The target is the leucine-responsive regulatory protein from Roseobacteraceae.

Target sequence: MLDDTDRRILRYYQSDPDMSASILAEQAGVTATTLSRRLERMRDIGVLKGVRSVINWPALGYEVEVSLRVTLDKTQPRAFDEFIAAARQVAEVIEIQTFLGQVDVRLSVIARDMAHYQQLYRDQLLVLPHINDIEALMQVARVKGQESLPL

Starting minibinder sequence: SNIKSRKLYILVKGKNGEDILVGIIKKDGLVKLFIKVNGEIVLEMKVPKISDEDLEKVKKELKKYLEEDDFELVMELVEMFLNN

Co-folded model of the target and the binder:
Amino acid sequence: MLDDTDRRILRYYQSDPDMSASILAEQAGVTATTLSRRLERMRDIGVLKGVRSVINWPALGYEVEVSLRVTLDKTQPRAFDEFIAAARQVAEVIEIQTFLGQVDVRLSVIARDMAHYQQLYRDQLLVLPHINDIEALMQVARVKGQESLPL
Amino acid sequence: SNIKSRKLYILVKGKNGEDILVGIIKKDGLVKLFIKVNGEIVLEMKVPKISDEDLEKVKKELKKYLEEDDFELVMELVEMFLNN
């Protein structure tokens, strides 16, 4: 589905999404018209979902980041919808992913410090509806982030 | 809320580059705690409640591998999870 030209475009685009279309086209070795059509096709087929900012939360004072994996009470027919609706109301939940299988939902949670996280966890996360199992994964030192796809 | 299990996993690098995993699982009225270093369990317990003596074993084991700042942070996480 992707050819070598498409992969070359994506390689430059993901490293500097603020690059002008004319500079991106030049670096990828294509015309601006070719660039525009290939990007549009990649969006249409779902390869390119969009562009978003990557935020450095520690620079904004958020020193704690936790991945929560949650399994819901599947005997409740509205468990998924009610859990998601409640989780969306928690400001510190910055990402919600859904799955089929053993883990139903993953939450990405940020907090200023450990005291803030402890209060958040007890008062806002553990009280979310329909939780059967909840697992927190905490990384003490930063590991390779989501910087680029292997292209 | 009727939560059946709560789990905490802490990933940290040791002072000599070890891959350290501290796991705490609260399920069925019991607390399981383990420490893995480079994939091998170096401490494991399963008790109704982690005693002060048990916690000292955890501290002793983690001090072998962790720099002081990481040790303090990991123990803070462990104690917070055990007390909630």

All structures and effects of sequence changes described here are computational predictions, not measurements.

## Step 1: Positions 6 and 73

What happens when the binder changes R to Q at position 6 and L to W at position 73? R6, in its first strand, hydrogen-bonds to target Y121 and rests against L126 and I134. L73, in its second helix, touches target M114 and V140.

Result: The pair ranks better than the start and becomes the working design. Q6 keeps arginine's contacts without the charge, while W73 also reaches target M138. The broad ring may cover this nonpolar patch more fully, though either change could be responsible.

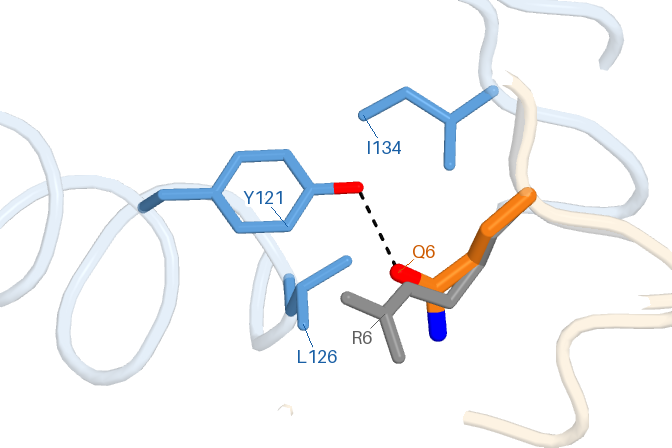
R to Q at position 6 beside target Y121, L126 and I134, with the old side chain gray, the new one orange and target residues blue. Only one of the repeated predictions is pictured each time, with dashes for its possible hydrogen bonds; a bond that most other predictions lack is treated as absent in the text.

## Step 2: Position 9

What does Y to F at position 9 do? Y9 lies against target E135, and its backbone hydrogen-bonds to A136 and M138, pairing the binder's strand with the target's.

Result: The ranking is about the same, so Y9 stays. F9 makes the same contacts, suggesting that the hydroxyl contributes little.

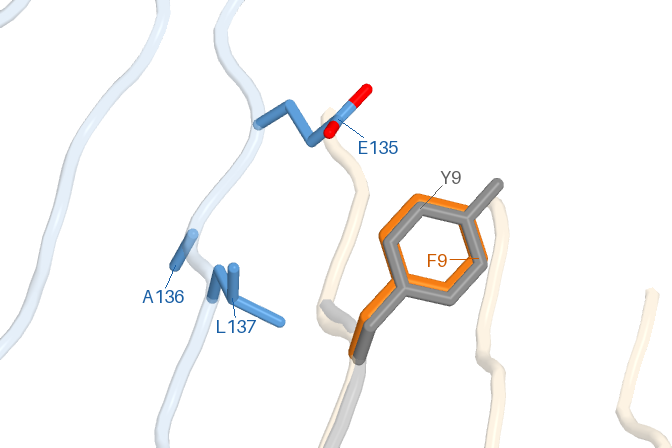
Y to F at position 9, with target E135, A136 and L137.

## Step 3: Position 13

How does K to H at position 13 fare? K13 sits further along the binder's first strand and has no consistent contact with the target.

Result: Little changes, and the working design keeps K13. Histidine finds no lasting partner either, which probably explains the tie.

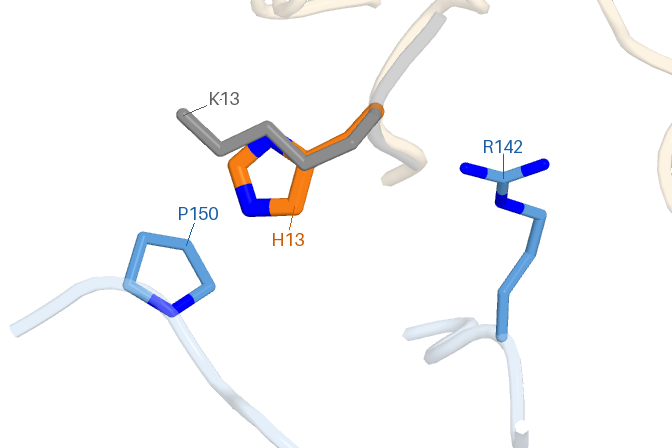
K to H at position 13, with target R142 and P150.

## Step 4: Positions 71 and 80

What follows from F to V at position 71 and M to T at position 80, both in the binder's second helix? F71 makes no regular target contact, while M80 leans on target Q118.

Result: This variant ranks worse and is dropped. V71 stays off the target and T80 still meets Q118, so the contacts offer no explanation. Smaller, beta-branched residues may weaken the binder's helix or core.

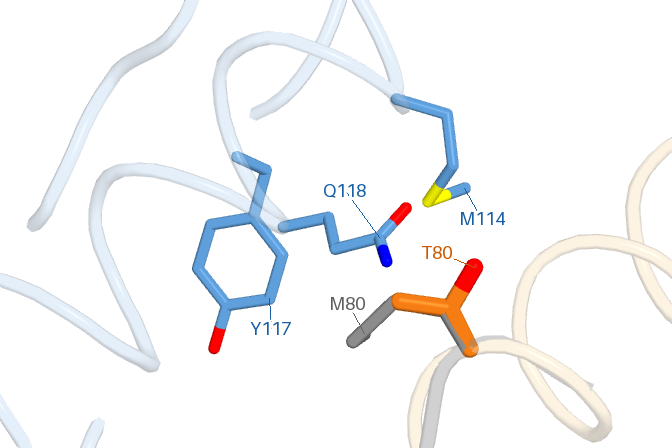
M to T at position 80, with target M114, Y117 and Q118.

## Step 5: Position 2

What is the effect of N to L at position 2? N2, in the binder's opening loop, only grazes target I131 and N132.

Result: The two designs rank about level, and N2 remains. L2 just brushes I131, apparently too far out on the rim for a nonpolar side chain to help.

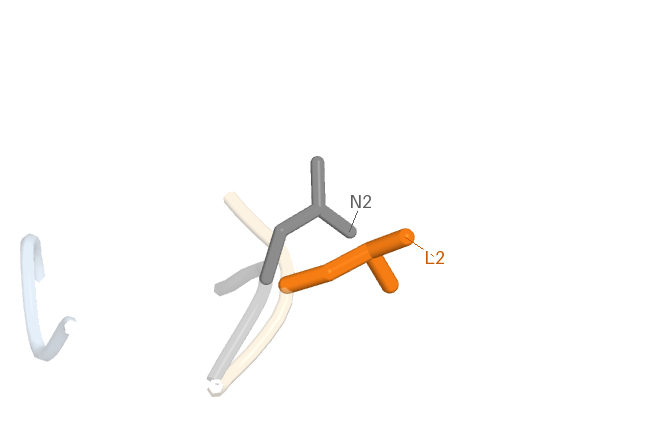
N to L at position 2, with no target residue near enough to draw.

## Step 6: Position 10

How does the design respond to I to Y at position 10? I10, in the binder's first strand, makes only glancing contact with target M138 and V140.

Result: It ranks worse, so I10 is retained. Y10 presses against target M138, binder Y9 gains target L137, and binder W73 gains target V64. However, binder L11 loses its backbone hydrogen bond to M138 and its packing with L137 and Q139. The ring seems to shift the strand at the expense of its pairing.

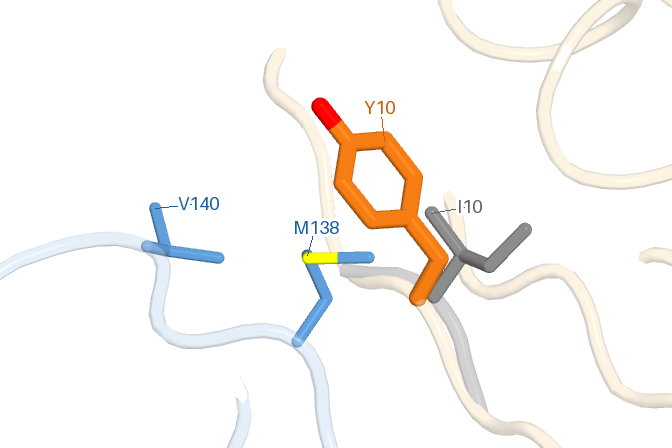
I to Y at position 10, with target M138 and V140.

## Step 7: Positions 11 and 12

What about L to I at position 11 with V to R at position 12? L11 lies against target L137 and Q139 and forms backbone hydrogen bonds with M138 and V140. V12 touches target V140.

Result: The pair ranks worse and is set aside. I11 touches only V140 and loses the backbone bonds, R12 has no stable contact, and binder W73 loses V140. This end of the strand appears to come unpaired, whether from branching at 11, a long charged side chain at 12, or both.

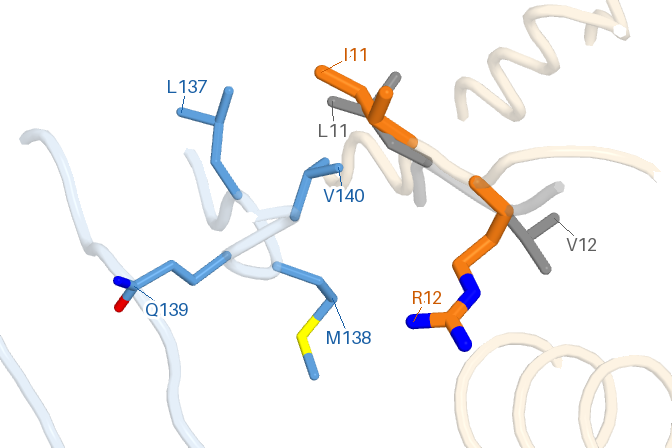
L to I at position 11 and V to R at position 12, with target L137, M138, Q139 and V140.

## Step 8: Position 9

What does Y to W at position 9 bring? Y9 rests on target E135, with its backbone paired to A136 and M138.

Result: The ranking hardly moves, and Y9 stays. W9 keeps those contacts, hydrogen-bonds to E135 and reaches target L137. All three aromatic residues perform alike, so their shared backbone pairing may matter more than the particular ring.

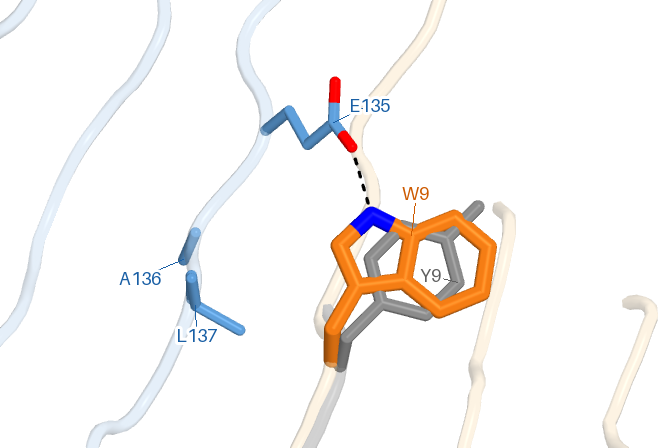
Y to W at position 9, with target E135, A136 and L137.

## Step 9: Position 76

How does E to D at position 76 compare? E76, in the binder's second helix, sits against target M114.

Result: It ranks about the same and is not adopted. The shorter D76 scarcely reaches M114, while binder W73 picks up target V64. Either the original contact matters little or the gain offsets its weakening.

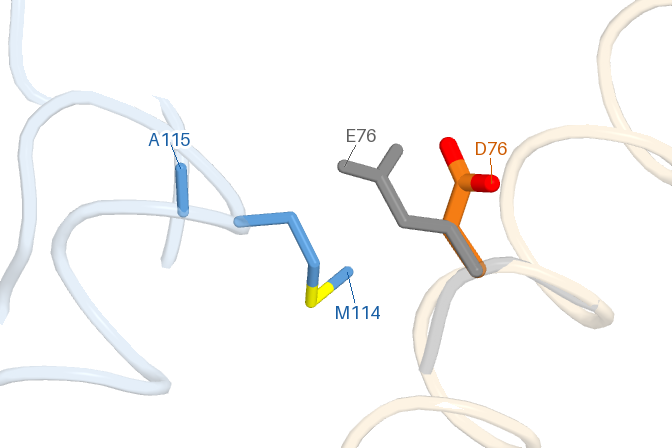
E to D at position 76, with target M114 and A115.

## Step 10: Position 77

What comes of L to A at position 77? L77 extends from the binder's second helix to target M114 and M138.

Result: Alanine ranks better, and A77 joins the working design. It touches only M114, while binder L8 regains a contact with target M138 that it had at the start. Removing bulk may let the binder's helix and strand settle more comfortably around that methionine.

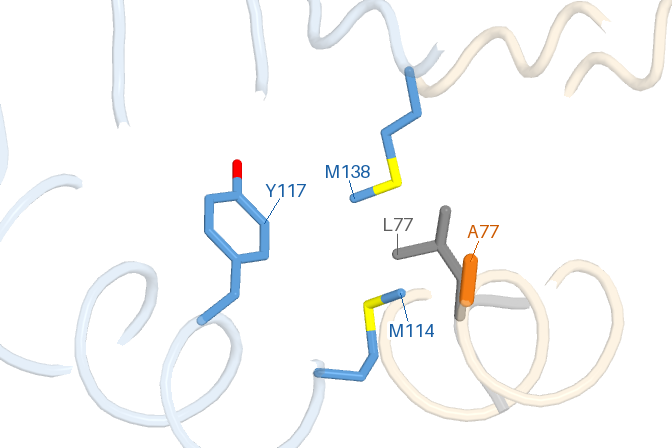
L to A at position 77, with target M114, Y117 and M138.

## Step 11: Positions 16 and 80

Where do N to K at position 16 and M to V at position 80 leave the design? N16 is in a binder loop without steady target contact, and M80 now touches target M114 and Q118.

Result: The ranking is essentially unchanged, and neither change is kept. K16 also stays off the target, while V80 preserves both contacts. A smaller nonpolar residue seems adequate at 80, so branching there is unlikely to explain step 4 by itself.

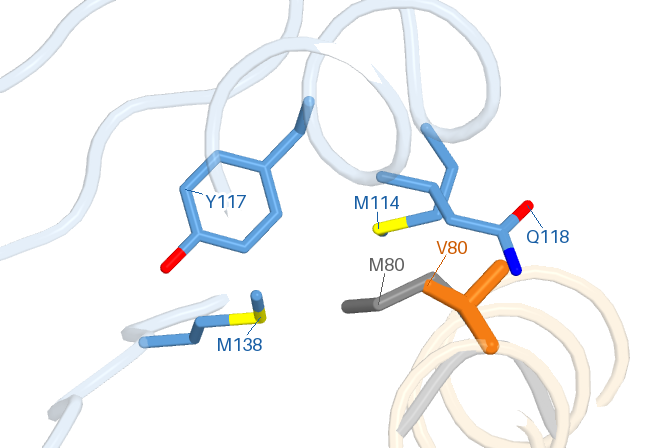
M to V at position 80, with target M114, Y117, Q118 and M138.

## Step 12: Positions 2 and 3

What if N to Q at position 2 accompanies I to F at position 3? In the binder's opening loop, N2 skims target I131, and I3 nestles against L126 and I131.

Result: The variant ranks worse and is discarded. Q2 loses touch with the target, while F3 keeps isoleucine's partners. Binder S5 trades its backbone pairing with target N132 for a backbone hydrogen bond to D133, and binder Q6 loses target L126. The larger ring may displace the start of the strand, although it is not tested alone.

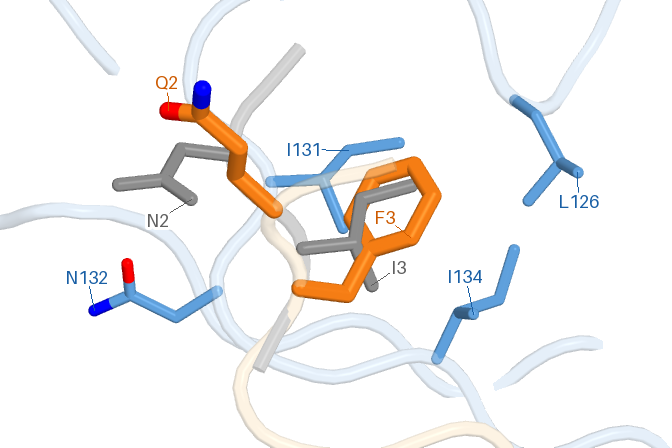
I to F at position 3 and N to Q at position 2, with target L126, I131, N132 and I134.

## Step 13: Positions 12 and 80

How do V to F at position 12 and M to F at position 80 fare together? V12 contacts target V140, and M80 contacts target M114 and Q118.

Result: They rank worse, leaving the working design as it is. F12 still meets V140. F80 keeps Q118 but exchanges M114 for target Y121, which binder N84 no longer touches. One or both rings may be too bulky for the space.

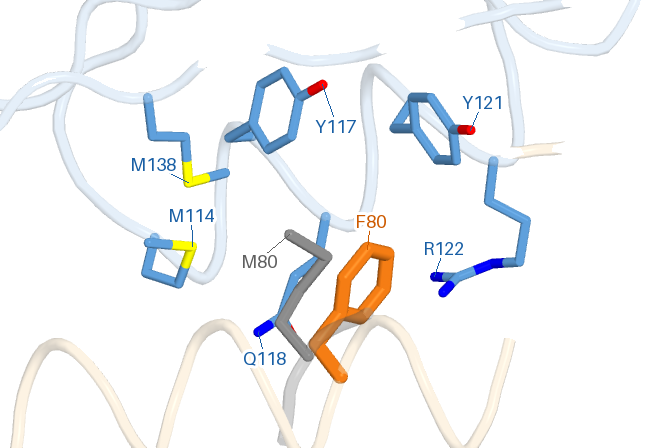
M to F at position 80, with target M114, Y117, Q118, Y121, R122 and M138.

## Step 14: Positions 7, 8, 11 and 84

What happens with K to I at position 7, L to I at position 8, L to Q at position 11 and N to D at position 84? K7 pairs with the backbone of target I134 and A136 and touches E135, while L8 rests on A136 and M138. L11 pairs with target M138 and V140 and touches L137 and Q139. The terminal N84 meets target Y121.

Result: Together they rank worse, and none is kept. I7 and Q11 preserve the old contacts, Q11 adds a hydrogen bond to target Q139, and binder S5 gains a backbone bond to target D133. However, I8 loses A136, and D84 leaves Y121 to graze target R122. Lost packing, or removal of the positive charge beside E135, may outweigh the new bonds.

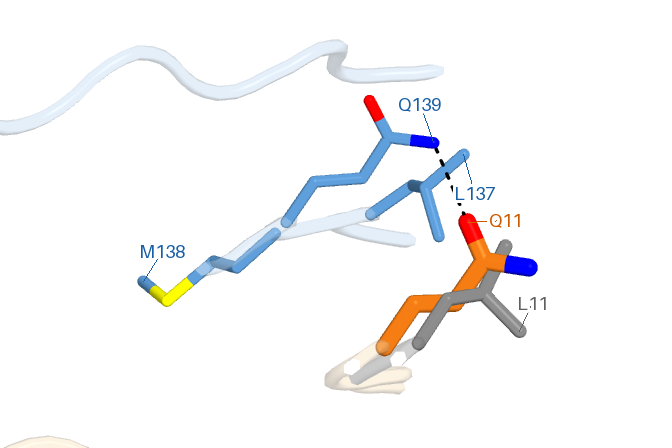
L to Q at position 11, with target L137, M138 and Q139.

## Step 15: Positions 9, 12, 51 and 76

What is the outcome of Y to F at position 9, V to A at position 12, S to T at position 51 and E to Q at position 76? Y9 touches target E135 and pairs with A136 and M138. V12 meets target V140, E76 meets target M114, and the binder's loop residue S51 has no steady contact.

Result: This combination ranks better, and all four changes enter the working design. Each position keeps its contact pattern, and binder D70 now reaches target V140. The smaller A12 may let the helix approach, and neutral Q76 may suit the nonpolar M114. F9 made little difference earlier, but no single change can be credited.

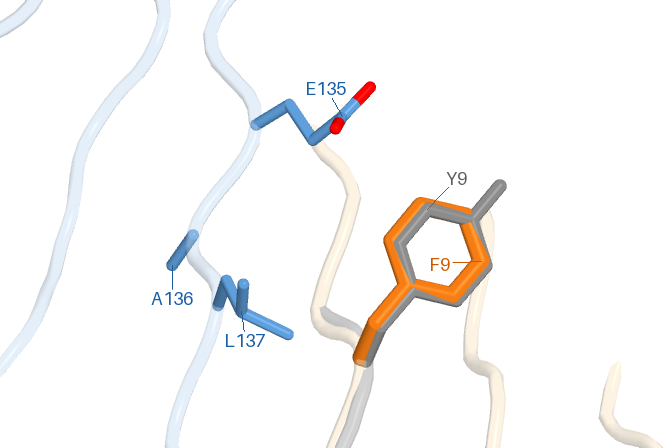
Y to F at position 9, with target E135, A136 and L137.

## Step 16: Position 10

What does I to P at position 10 do? I10 lightly touches target M138 and V140 from between the binder's paired residues F9 and L11.

Result: Proline ranks far worse and is rejected. P10 only grazes M138, and binder L11 loses target Q139. These small shifts hardly explain the drop, but proline lacks a backbone NH and may distort the binder's sheet. As in step 6, position 10 seems to matter for holding the strand in place.

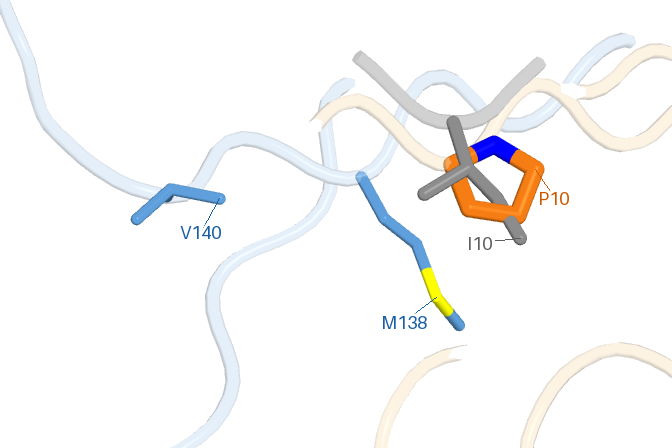
I to P at position 10, with target M138 and V140.

## Step 17: Positions 5, 7, 8 and 81

How does the design take S to Y at position 5, K to V at position 7, L to F at position 8 and F to I at position 81? S5 pairs with the backbone of target N132 and I134 and hydrogen-bonds to D133. K7 pairs with target I134 and A136 and touches E135. L8 meets target A136 and M138, and F81 meets target Y121.

Result: The set ranks far worse and is not carried forward. Y5 lies against D133 but loses the hydrogen bonds to it and N132, while V7 keeps lysine's contacts. F8 moves from M138 to Y121, and I81 does the reverse. Binder I10 and M80 gain target M138 and binder W73 gains target Q139, but binder Q6 loses target L126 and I134. The repacking probably fails to make up for a loosened start of the strand.

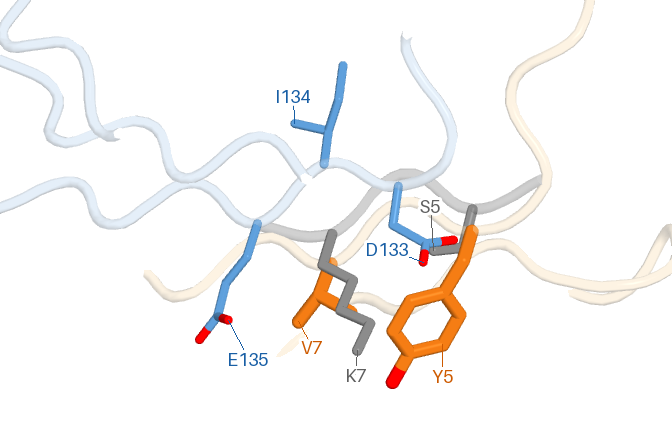
K to V at position 7 and S to Y at position 5, with target D133, I134 and E135.

## Step 18: Positions 5, 11, 12 and 80

What follows from S to V at position 5, L to W at position 11, A to W at position 12 and M to Y at position 80? S5 hydrogen-bonds to target N132, D133 and I134. L11 pairs with target M138 and V140 and touches L137 and Q139, while A12 meets V140. M80 lies against target M114, A115 and Q118, with a backbone hydrogen bond to Q118.

Result: This design ranks far worse, so the working design stands. V5 touches D133 but remains hydrogen-bonded only to I134. W11 loses L137, W12 still meets V140, and Y80 keeps its packing but loses the bond to Q118. Binder D70 loses V140, although binder K7 gains a salt bridge with target E135. Crowding and lost hydrogen bonds are both plausible causes.

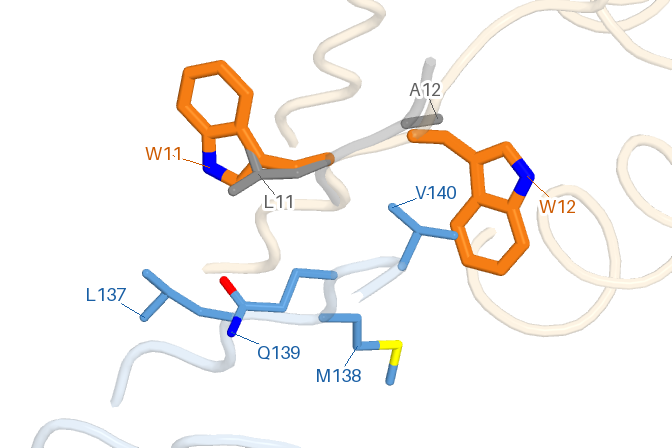
L to W at position 11 and A to W at position 12, with target L137, M138, Q139 and V140.

## The final design

The best design overall comes from step 15. It carries Q6, F9, A12, T51, W73, Q76 and A77, ranks far better than the start, and has a confidently predicted interface.

Final sequence: SNIKSQKLFILAKGKNGEDILVGIIKKDGLVKLFIKVNGEIVLEMKVPKITDEDLEKVKKELKKYLEEDDFEWVMQAVEMFLNN

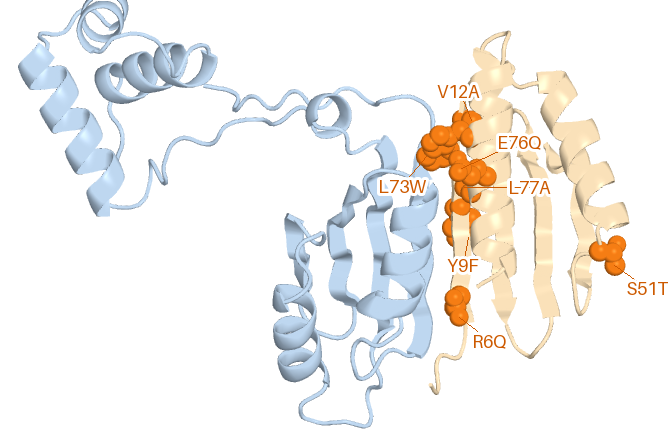
The whole final complex, with the target pale blue, the binder pale orange and side chains that differ from the start as orange spheres.

## What this target wants

The predictions favor a binder strand paired along target N132 to V140 through the backbone at binder positions 4, 5, 7, 9 and 11. Small, polar S5 suits target D133, Q6 hydrogen-bonds to target Y121, and I3 fits against target L126 and I131. The favored strand keeps K7 beside target E135, nonpolar L8, I10 and L11, and a small residue at 12. F, Y and W all serve at position 9.

On the binder's helix, the predictions favor a large ring at 73 over target M114, M138 and V140, with alanine at 77 apparently leaving room nearby. Q76 rests on target M114, M or V at 80 meets target M114 and Q118, and F81 and N84 cover target Y121.

The clearest things to avoid are proline and tyrosine at position 10. Bulky residues at 12, aromatic rings at 3 or 80, and nonpolar replacements for S5 also appear only in designs that rank worse, though always alongside other changes. Throughout, extra side-chain contacts do not appear to compensate for broken strand pairing.